Side-chain changes in a minibinder against a ThiS family protein

The site's most distinctive residue is the glycine that ends the target chain, at the tip of a glycine-rich tail. The target is a ThiS family protein from Eubacteriales, possibly one domain of it, and the binder is a 91-residue minibinder. All structures and binding effects here come from computation, not measurement.

Target sequence: MSKIFYYGALREITGRKEEVFDIHDVKGCLASIRVKYGRLAYKEARRSLITLNGISIVSLDNYRTKVKPEDEVRFLTVCGGG

Starting binder sequence: GKKKYNIYFQVMKDKNGNIYITVSIEDKENGKVKFLELELKPSSQSSREIIRKIREFIREVRRILAKIASKSEIENFISSLRERIREILSQ

A model of the two together, with the target as the first chain:
């Protein structure tokens, strides 16, 4: 089971700061979010800066990035930047 | 030339009126992300306490950015962050 952490709008949509899913990759995490919370949650999660154990999935294998038991997936919201 | 870091912020208010200020700093070479969050609870904190916490948070963000960004980049980022905080506090 892997820990999922929600920030920003996802925290409001899910009503949770964190939860645990049985998942094997980031795509599976997104699918679990969609099943449990619906399309709005899924859309918001996809636009997030997603990290695996503090590493951006863009630097890994993006949505195909493997997730192991005890891994931590964070959906960090972004607004502004540079 | 490609920038080495991506730097993000968000300021939002939840349905209970709590305010969350986040800063994310992504190292593009290795993908490591440093994440900072400040939670403010206006219903239980004075304006003076809120201002103090915002100032302390911004000081910490400046300290971290000083290691990785130019002075002008830091000031532009902080200016934008402060403006967004003011917008949210005025709601």
């Amino acid at each position: 089971m892997s820990k999922i952490f929600y920030y920003g709008a996802l925290r409001e949509i899910t009503g949770r700061k964190e939860e645990v899913f049985d998942i094997h990759d980031v795509k599976g995490c997104l699918a679990s979010i969609r099943v449990k919370y619906g399309r709005l949650a899924y859309k918001e999660a996809r636009r997030s800066l997603i990290t695996l154990n503090g590493i951006s999935i863009v630097s890994l294998d993006n949505y195909r990035t493997k997730v192991k038991p005890e891994d931590e997936v964070r959906f960090l919201t972004v607004c502004g930047g540079g | 030339g490609k920038k080495k870091y991506n730097i993000y912020f968000q300021v939002m208010k939840d349905k209970n009126g709590n305010i969350y200020i986040t800063v994310s700093i992504e190292d593009k070479e290795n993908g490591k992300v440093k994440f900072l969050e400040l939670e403010l609870k206006p219903s239980s904190q004075s304006s003076r306490e809120i201002i103090r916490k915002i100032r302390e948070f911004i000081r910490e963000v400046r300290r971290i950015l000083a290691k990785i960004a130019s002075k002008s980049e830091i000031e532009n980022f902080i200016s934008s962050l402060r403006e967004r905080i003011r917008e949210i506090l005025s709601q």

At the start, the binder's first strand forms backbone hydrogen bonds with the target's tail at Cys79 and Gly82. Its third strand bonds to the target's Gly54 and Ser56 and covers the target's Tyr7, Leu49, Thr51 and Leu76. Each variant changes the binder and is compared with the current lead, initially the starting design. Only improvements are carried forward.

1. If asparagine 30 to tryptophan, lysine 32 to leucine and glutamate 37 to glutamine are made together, predicted binding is far worse. No reliable complex emerges. In the lead, loop residue Asn30 grazes the target's Ile55 and Ser59, while on the third strand Lys32 rests on the target's Ile55 and Glu37 forms a salt bridge with its Arg11. Losing that charge or adding bulk could be responsible.

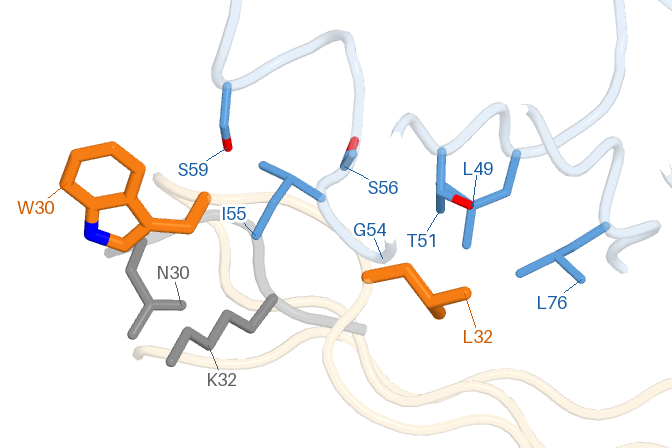
Lysine 32 to leucine and asparagine 30 to tryptophan are overlaid on the earlier pose, with old side chains gray, new ones orange and target residues, including Ile55 and Ser59, blue. The close-ups each come from a single predicted structure, whose polar contacts are dashed; the text goes by what most predictions agree on, which may be fewer bonds.

2. Combining isoleucine 7 to histidine, phenylalanine 9 to tyrosine and lysine 13 to tyrosine merits a look because it impairs predicted binding. All lie on the first strand. His7 and Tyr9 keep their backbone bonds and add contact with the target's tail, and position 13 stays clear of the target. Binder Gln10 loses contact with the target's Cys79, but the contacts offer no clear explanation.

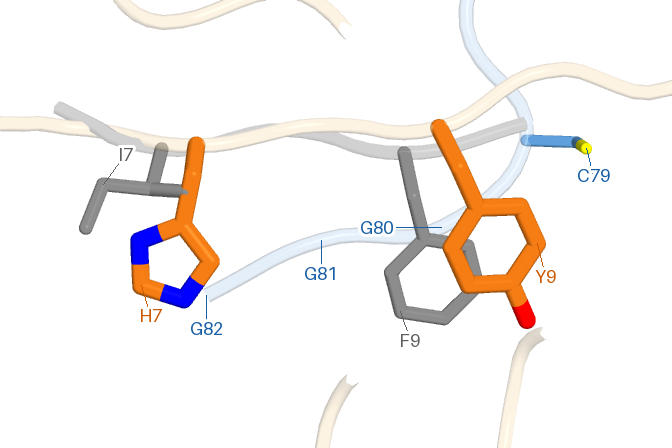
Phenylalanine 9 to tyrosine and isoleucine 7 to histidine appear beside target residues Cys79 to Gly82.

3. Once leucine 40 to alanine is in the sequence, expected affinity is about unchanged. Neither side chain at this third-strand position makes lasting contact with the target.

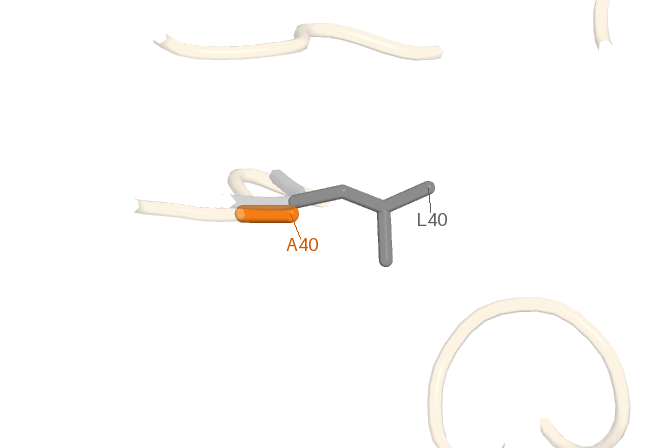
Leucine 40 to alanine is shown with no target residue near enough to draw.

4. The phenylalanine 35 to leucine variant is predicted to bind more strongly and becomes the current lead. Like the ring it replaces, this third-strand leucine lies against the target's Tyr7 and Leu76. Binder Phe9 gains contact with the target's Gly80, and binder Tyr20 with its Arg11, while Gln10 loses the target's Cys79. A smaller, more flexible hydrophobic group may let the surfaces settle together.

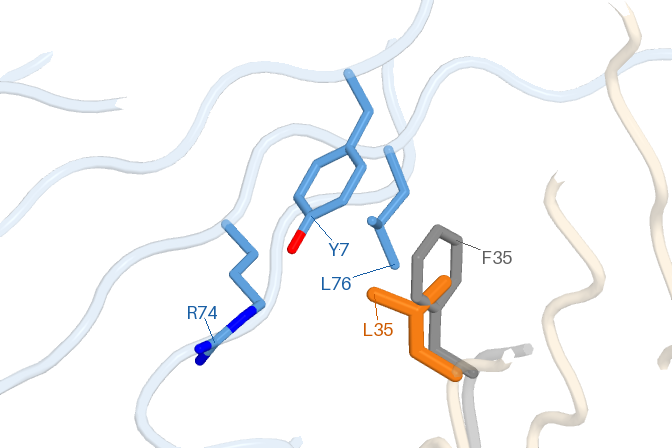
Phenylalanine 35 to leucine faces target Tyr7, Arg74 and Leu76.

5. For isoleucine 7 to alanine, phenylalanine 9 to tryptophan and glutamate 39 to asparagine, the computed verdict is roughly neutral. Ala7 retains the backbone bond to the target's Gly82, and Trp9 adds one to its Gly80. On the third strand, Asn39 gives up a salt bridge with the target's Lys17, and binder Lys15 loses its bond to the target's Glu12. Gains and losses may cancel.

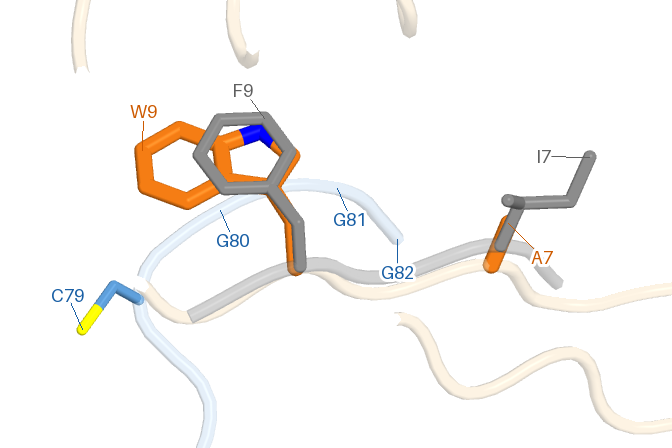
Phenylalanine 9 to tryptophan and isoleucine 7 to alanine lie along target Cys79 to Gly82.

6. Methionine 12 to isoleucine gives a worse predicted binder. Both first-strand side chains sit against the target's Gly8, so the contacts do not explain the loss. Isoleucine branches near the backbone and may fit less well than flexible methionine.

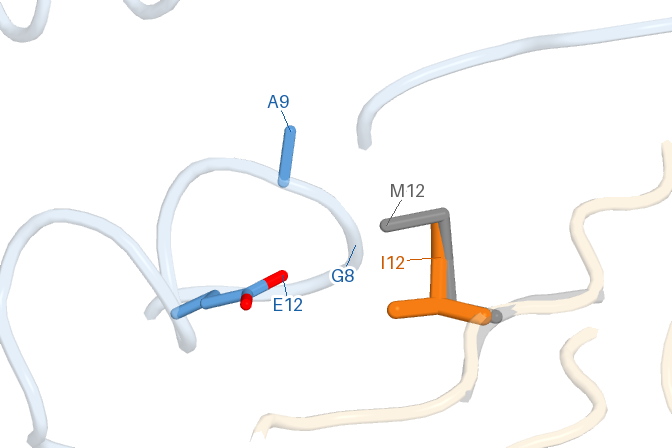
Methionine 12 to isoleucine is drawn with target Gly8, Ala9 and Glu12.

7. If glutamate 39 to isoleucine is introduced, the binder is expected to bind worse. The salt bridge with the target's Lys17 gives way to a glancing contact. Asparagine also lacked that bridge, in a neutral combination, so the cost may come from placing a hydrophobic group beside a charged one.

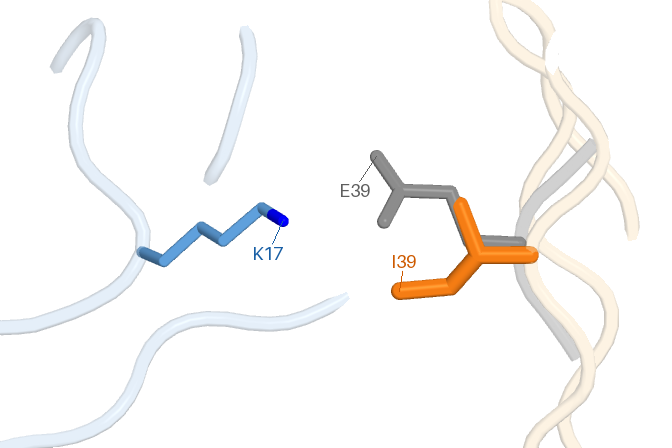
Glutamate 39 to isoleucine sits near target Lys17.

8. Glutamine 10 to glycine is of interest because it improves predicted binding, and this variant becomes the current lead. By now the first-strand glutamine only brushes the target's Gly8, Thr77 and Cys79. Without it, binder Phe9 adds a backbone bond to the target's Gly80, Tyr8 reaches the target's Gly82, and Glu26 settles against the target's Ser56. Removing the side chain plausibly lets strand and tail pair more closely.

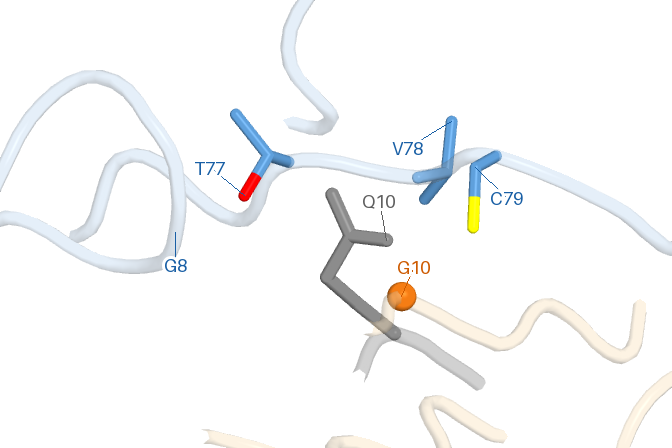
Glutamine 10 to glycine is shown with target Gly8, Thr77, Val78 and Cys79.

9. With valine 11 to phenylalanine in place, predicted affinity is lower. The first-strand ring makes fuller contact with the target's Cys79 than valine does, but binder Asn6 and Tyr8 lose the target's Gly82. Extra bulk here may displace the tip of the tail.

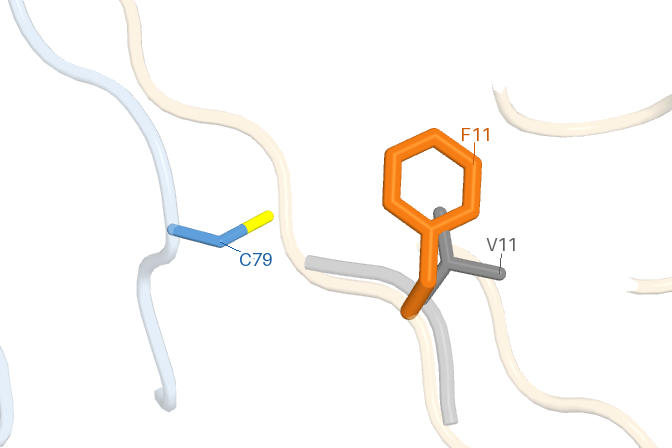
Valine 11 to phenylalanine appears next to target Cys79.

10. The variant with phenylalanine 9 to leucine, asparagine 30 to valine and glutamate 39 to lysine is expected to bind far more weakly. The binder adopts a different pose. Leu9 has none of phenylalanine's hold on the target's Cys79 and Gly80, Lys39 forms no salt bridge, and Val30 lands on the target's Tyr7 and Leu76. Repulsion from the target's Lys17 may contribute, but no single change is isolated.

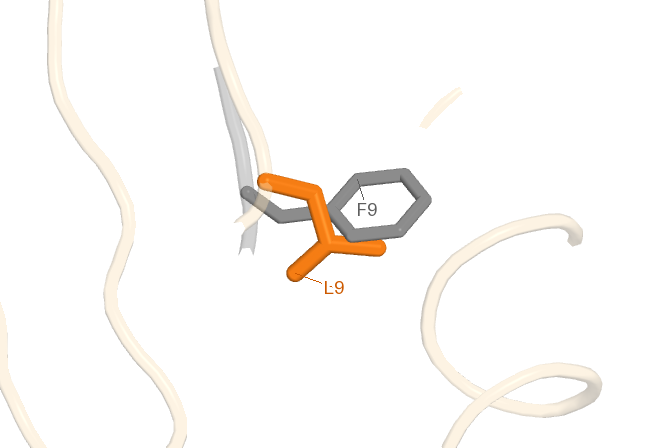
Phenylalanine 9 to leucine is shown with the old binder overlaid on the new pose and no target residue within drawing range.

11. For phenylalanine 9 to alanine, tyrosine 20 to leucine and leucine 35 to valine, the computed effect on binding is destabilizing. Ala9 loses the backbone bonds to the target's Cys79 and Gly80, second-strand Leu20 only skims the target's Gly8 and Arg11, and Val35 keeps the target's Leu76 but not its Tyr7. All three side chains shrink, probably leaving the interface underfilled.

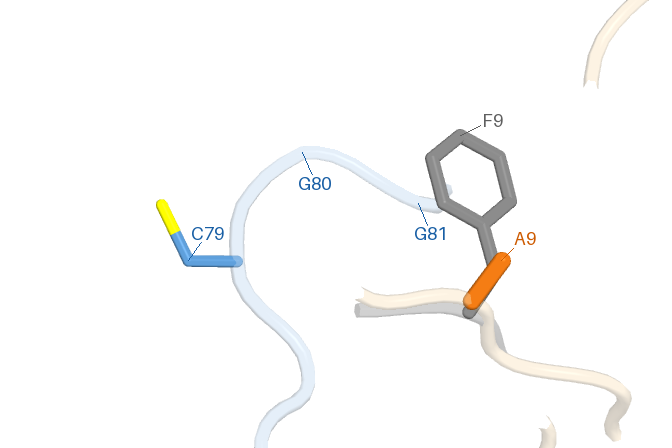
Phenylalanine 9 to alanine is drawn beside target Cys79, Gly80 and Gly81.

12. Glutamate 39 to aspartate leaves predicted binding essentially unchanged. The shorter acid makes only marginal contact with the target's Lys17. The salt bridge therefore seems dispensable if the side chain remains acidic or polar.

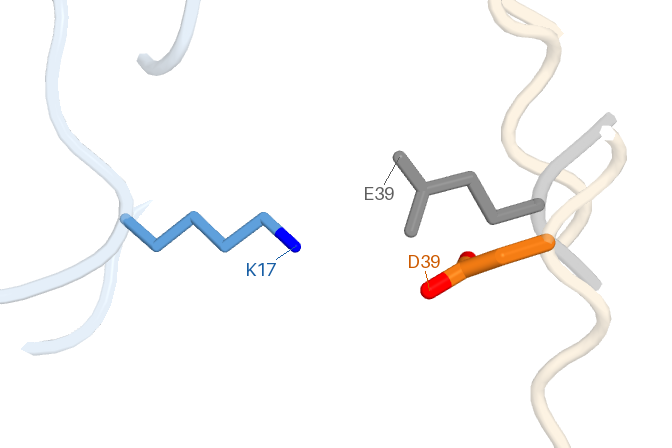
Glutamate 39 to aspartate is shown near target Lys17.

13. If isoleucine 7 to leucine, aspartate 27 to arginine and asparagine 30 to threonine are combined, modelled binding is about equal. Leu7 preserves the backbone bond to the target's Gly82, second-strand position 27 stays off the interface, and Thr30 grazes the target's Ile55 and Ser59 as asparagine does. Contacts along the tail shift without net benefit.

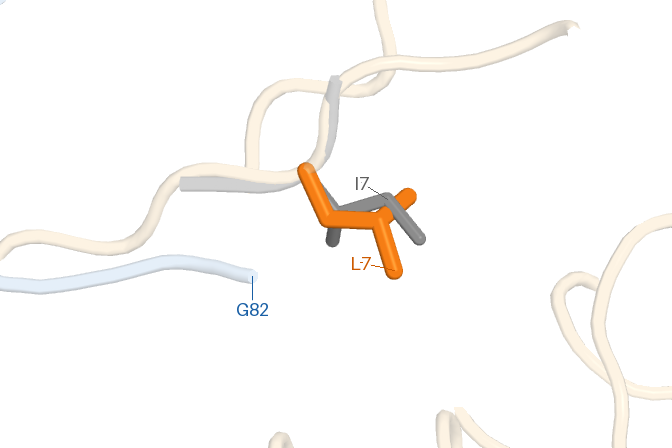
Isoleucine 7 to leucine lies beside target Gly82.

14. The combination of tyrosine 20 to arginine, glutamate 26 to arginine and phenylalanine 77 to tryptophan deserves attention because it severely impairs predicted binding. The binder cannot be placed with confidence. In the lead, Tyr20 leans on the target's Arg11, second-strand Glu26 hydrogen-bonds to its Ser56, and Phe77, in the binder's second helix, meets the target's Gly81. Arg20 might repel the target's Arg11, although any of the changes could be at fault.

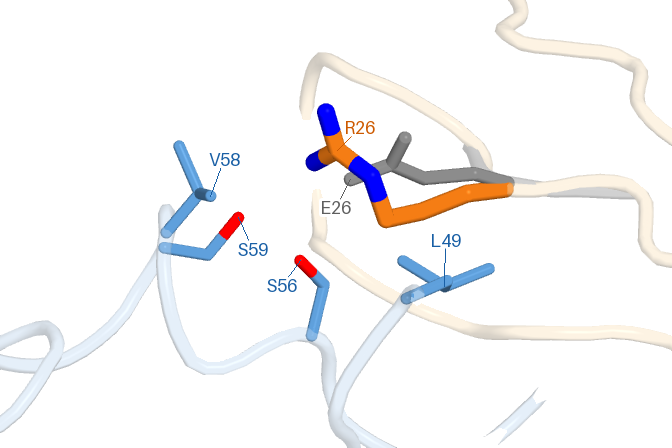
Glutamate 26 to arginine is overlaid on the earlier pose near target Leu49, Ser56, Val58 and Ser59.

15. Once lysine 32 to threonine, glutamate 37 to tyrosine and glutamate 39 to aspartate are present, expected affinity is far lower. Tyr37 loses both the salt bridge to the target's Arg11 and contact with its Tyr7, and Asp39 pairs with that arginine instead. Thr32 has only slight contact with the target's Gly54 and Ile55, and binder Val33 leaves the target's Leu49. Asp39 alone is neutral, which points toward the other changes.

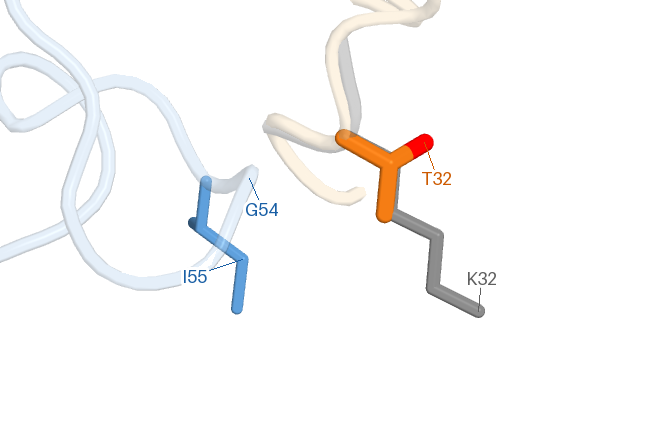
Lysine 32 to threonine appears with target Gly54 and Ile55.

16. The variant carrying isoleucine 7 to valine, tyrosine 8 to glutamate and tyrosine 20 to phenylalanine is predicted to bind more weakly. Backbone bonds from binder positions 7 and 9 to the target's Gly82 and Gly80 disappear. Glu8 keeps the target's Val78 but loses its Leu49, while Phe20 retains the target's Arg11 and adds its Lys17. Replacing a ring with a charge on a hydrophobic patch is a plausible cause.

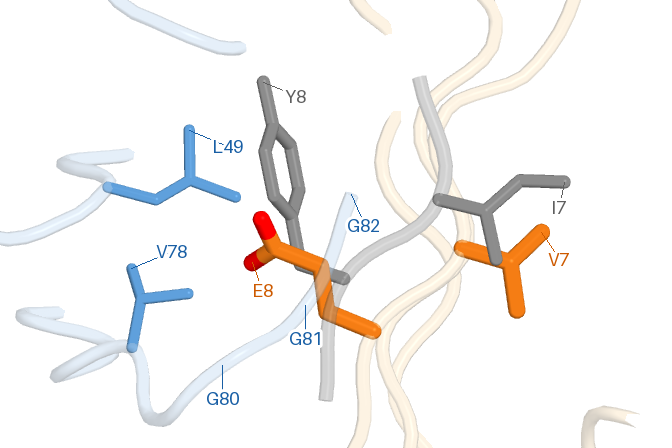
Tyrosine 8 to glutamate and isoleucine 7 to valine are drawn with target Leu49, Val78 and Gly80 to Gly82.

17. For lysine 32 to threonine alone, the computed verdict is about neutral. Threonine rests on the target's Ile55 as lysine does, so the charge seems unnecessary. This leaves Tyr37 as the likeliest cause of variant 15's large loss, though the changes may interact.

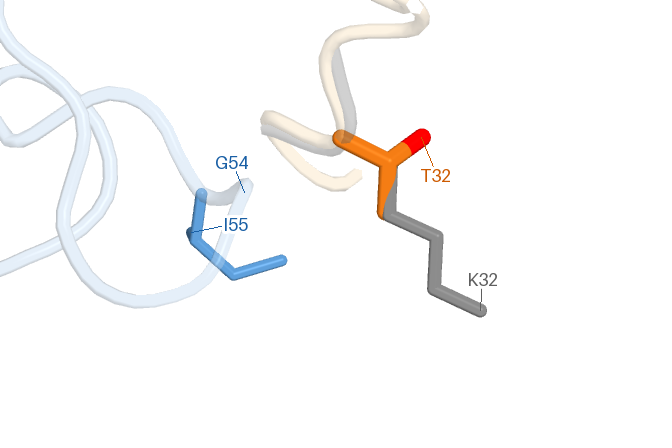
Lysine 32 to threonine is shown against target Gly54 and Ile55.

18. Tyrosine 5 to histidine, isoleucine 7 to leucine and lysine 32 to arginine together give a better predicted binder, which becomes the current lead. First-strand His5 skims the target's Gly82 as tyrosine does, Leu7 loses the backbone bond to that residue, and Arg32 keeps contact with the target's Ile55. Binder Asn6 and Tyr8 also leave the tip of the tail. The contacts do not account for the gain, and no change can be credited alone.

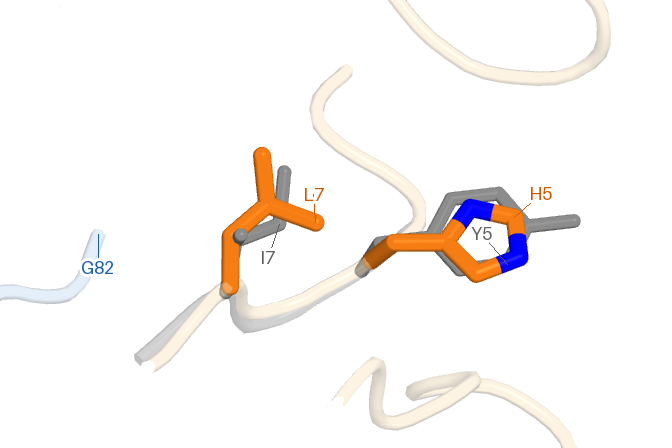
Isoleucine 7 to leucine and tyrosine 5 to histidine appear near target Gly82.

19. If glycine 10 to glutamine restores the original residue, predicted binding is far worse. No dependable pose is found. Glycine sits in light contact with the target's Thr77 and Cys79, and this result, like variant 8, suggests little room for glutamine in the revised interface.

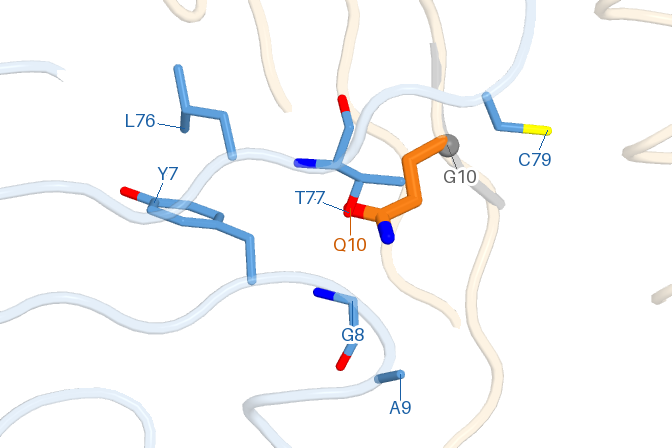
Glycine 10 to glutamine is overlaid on the earlier pose among target Tyr7, Gly8, Thr77 and Cys79.

The best design overall is variant 18, which carries His5, Leu7, Gly10, Arg32 and Leu35. Its predicted binding is far better than that of the start, and its interface is modelled with confidence.

Final binder sequence: GKKKHNLYFGVMKDKNGNIYITVSIEDKENGRVKLLELELKPSSQSSREIIRKIREFIREVRRILAKIASKSEIENFISSLRERIREILSQ

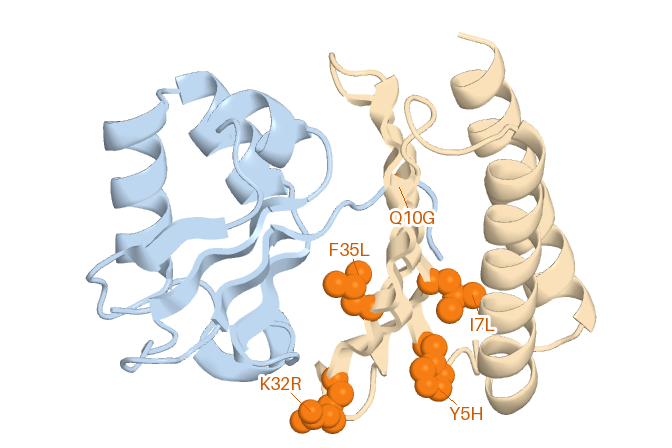
The final complex shows the target in pale blue and the binder in pale orange, with side chains that differ from the start as orange spheres.

The predictions favor a binder that pairs its backbone with the target's Cys79, Gly54 and Ser56; a bond to the target's terminal Gly82 appears optional. Single changes support glycine at binder position 10, leucine at 35 over the target's Tyr7 and Leu76, and methionine at 12 against its Gly8. Combined changes suggest, less firmly, keeping aromatic rings at binder positions 8, 9 and 20, glutamate at 26 for the target's Ser56, and glutamate at 37 for its Arg11. Binder Val33, never varied, covers the target's Leu49 and Thr51. Binder position 39 prefers an acidic or polar side chain, while 32 accepts lysine, threonine or arginine. The predictions argue against glutamine at 10, a bulky ring at 11, isoleucine at 12 or 39, and probably positive charges facing the target's Arg11 and Lys17.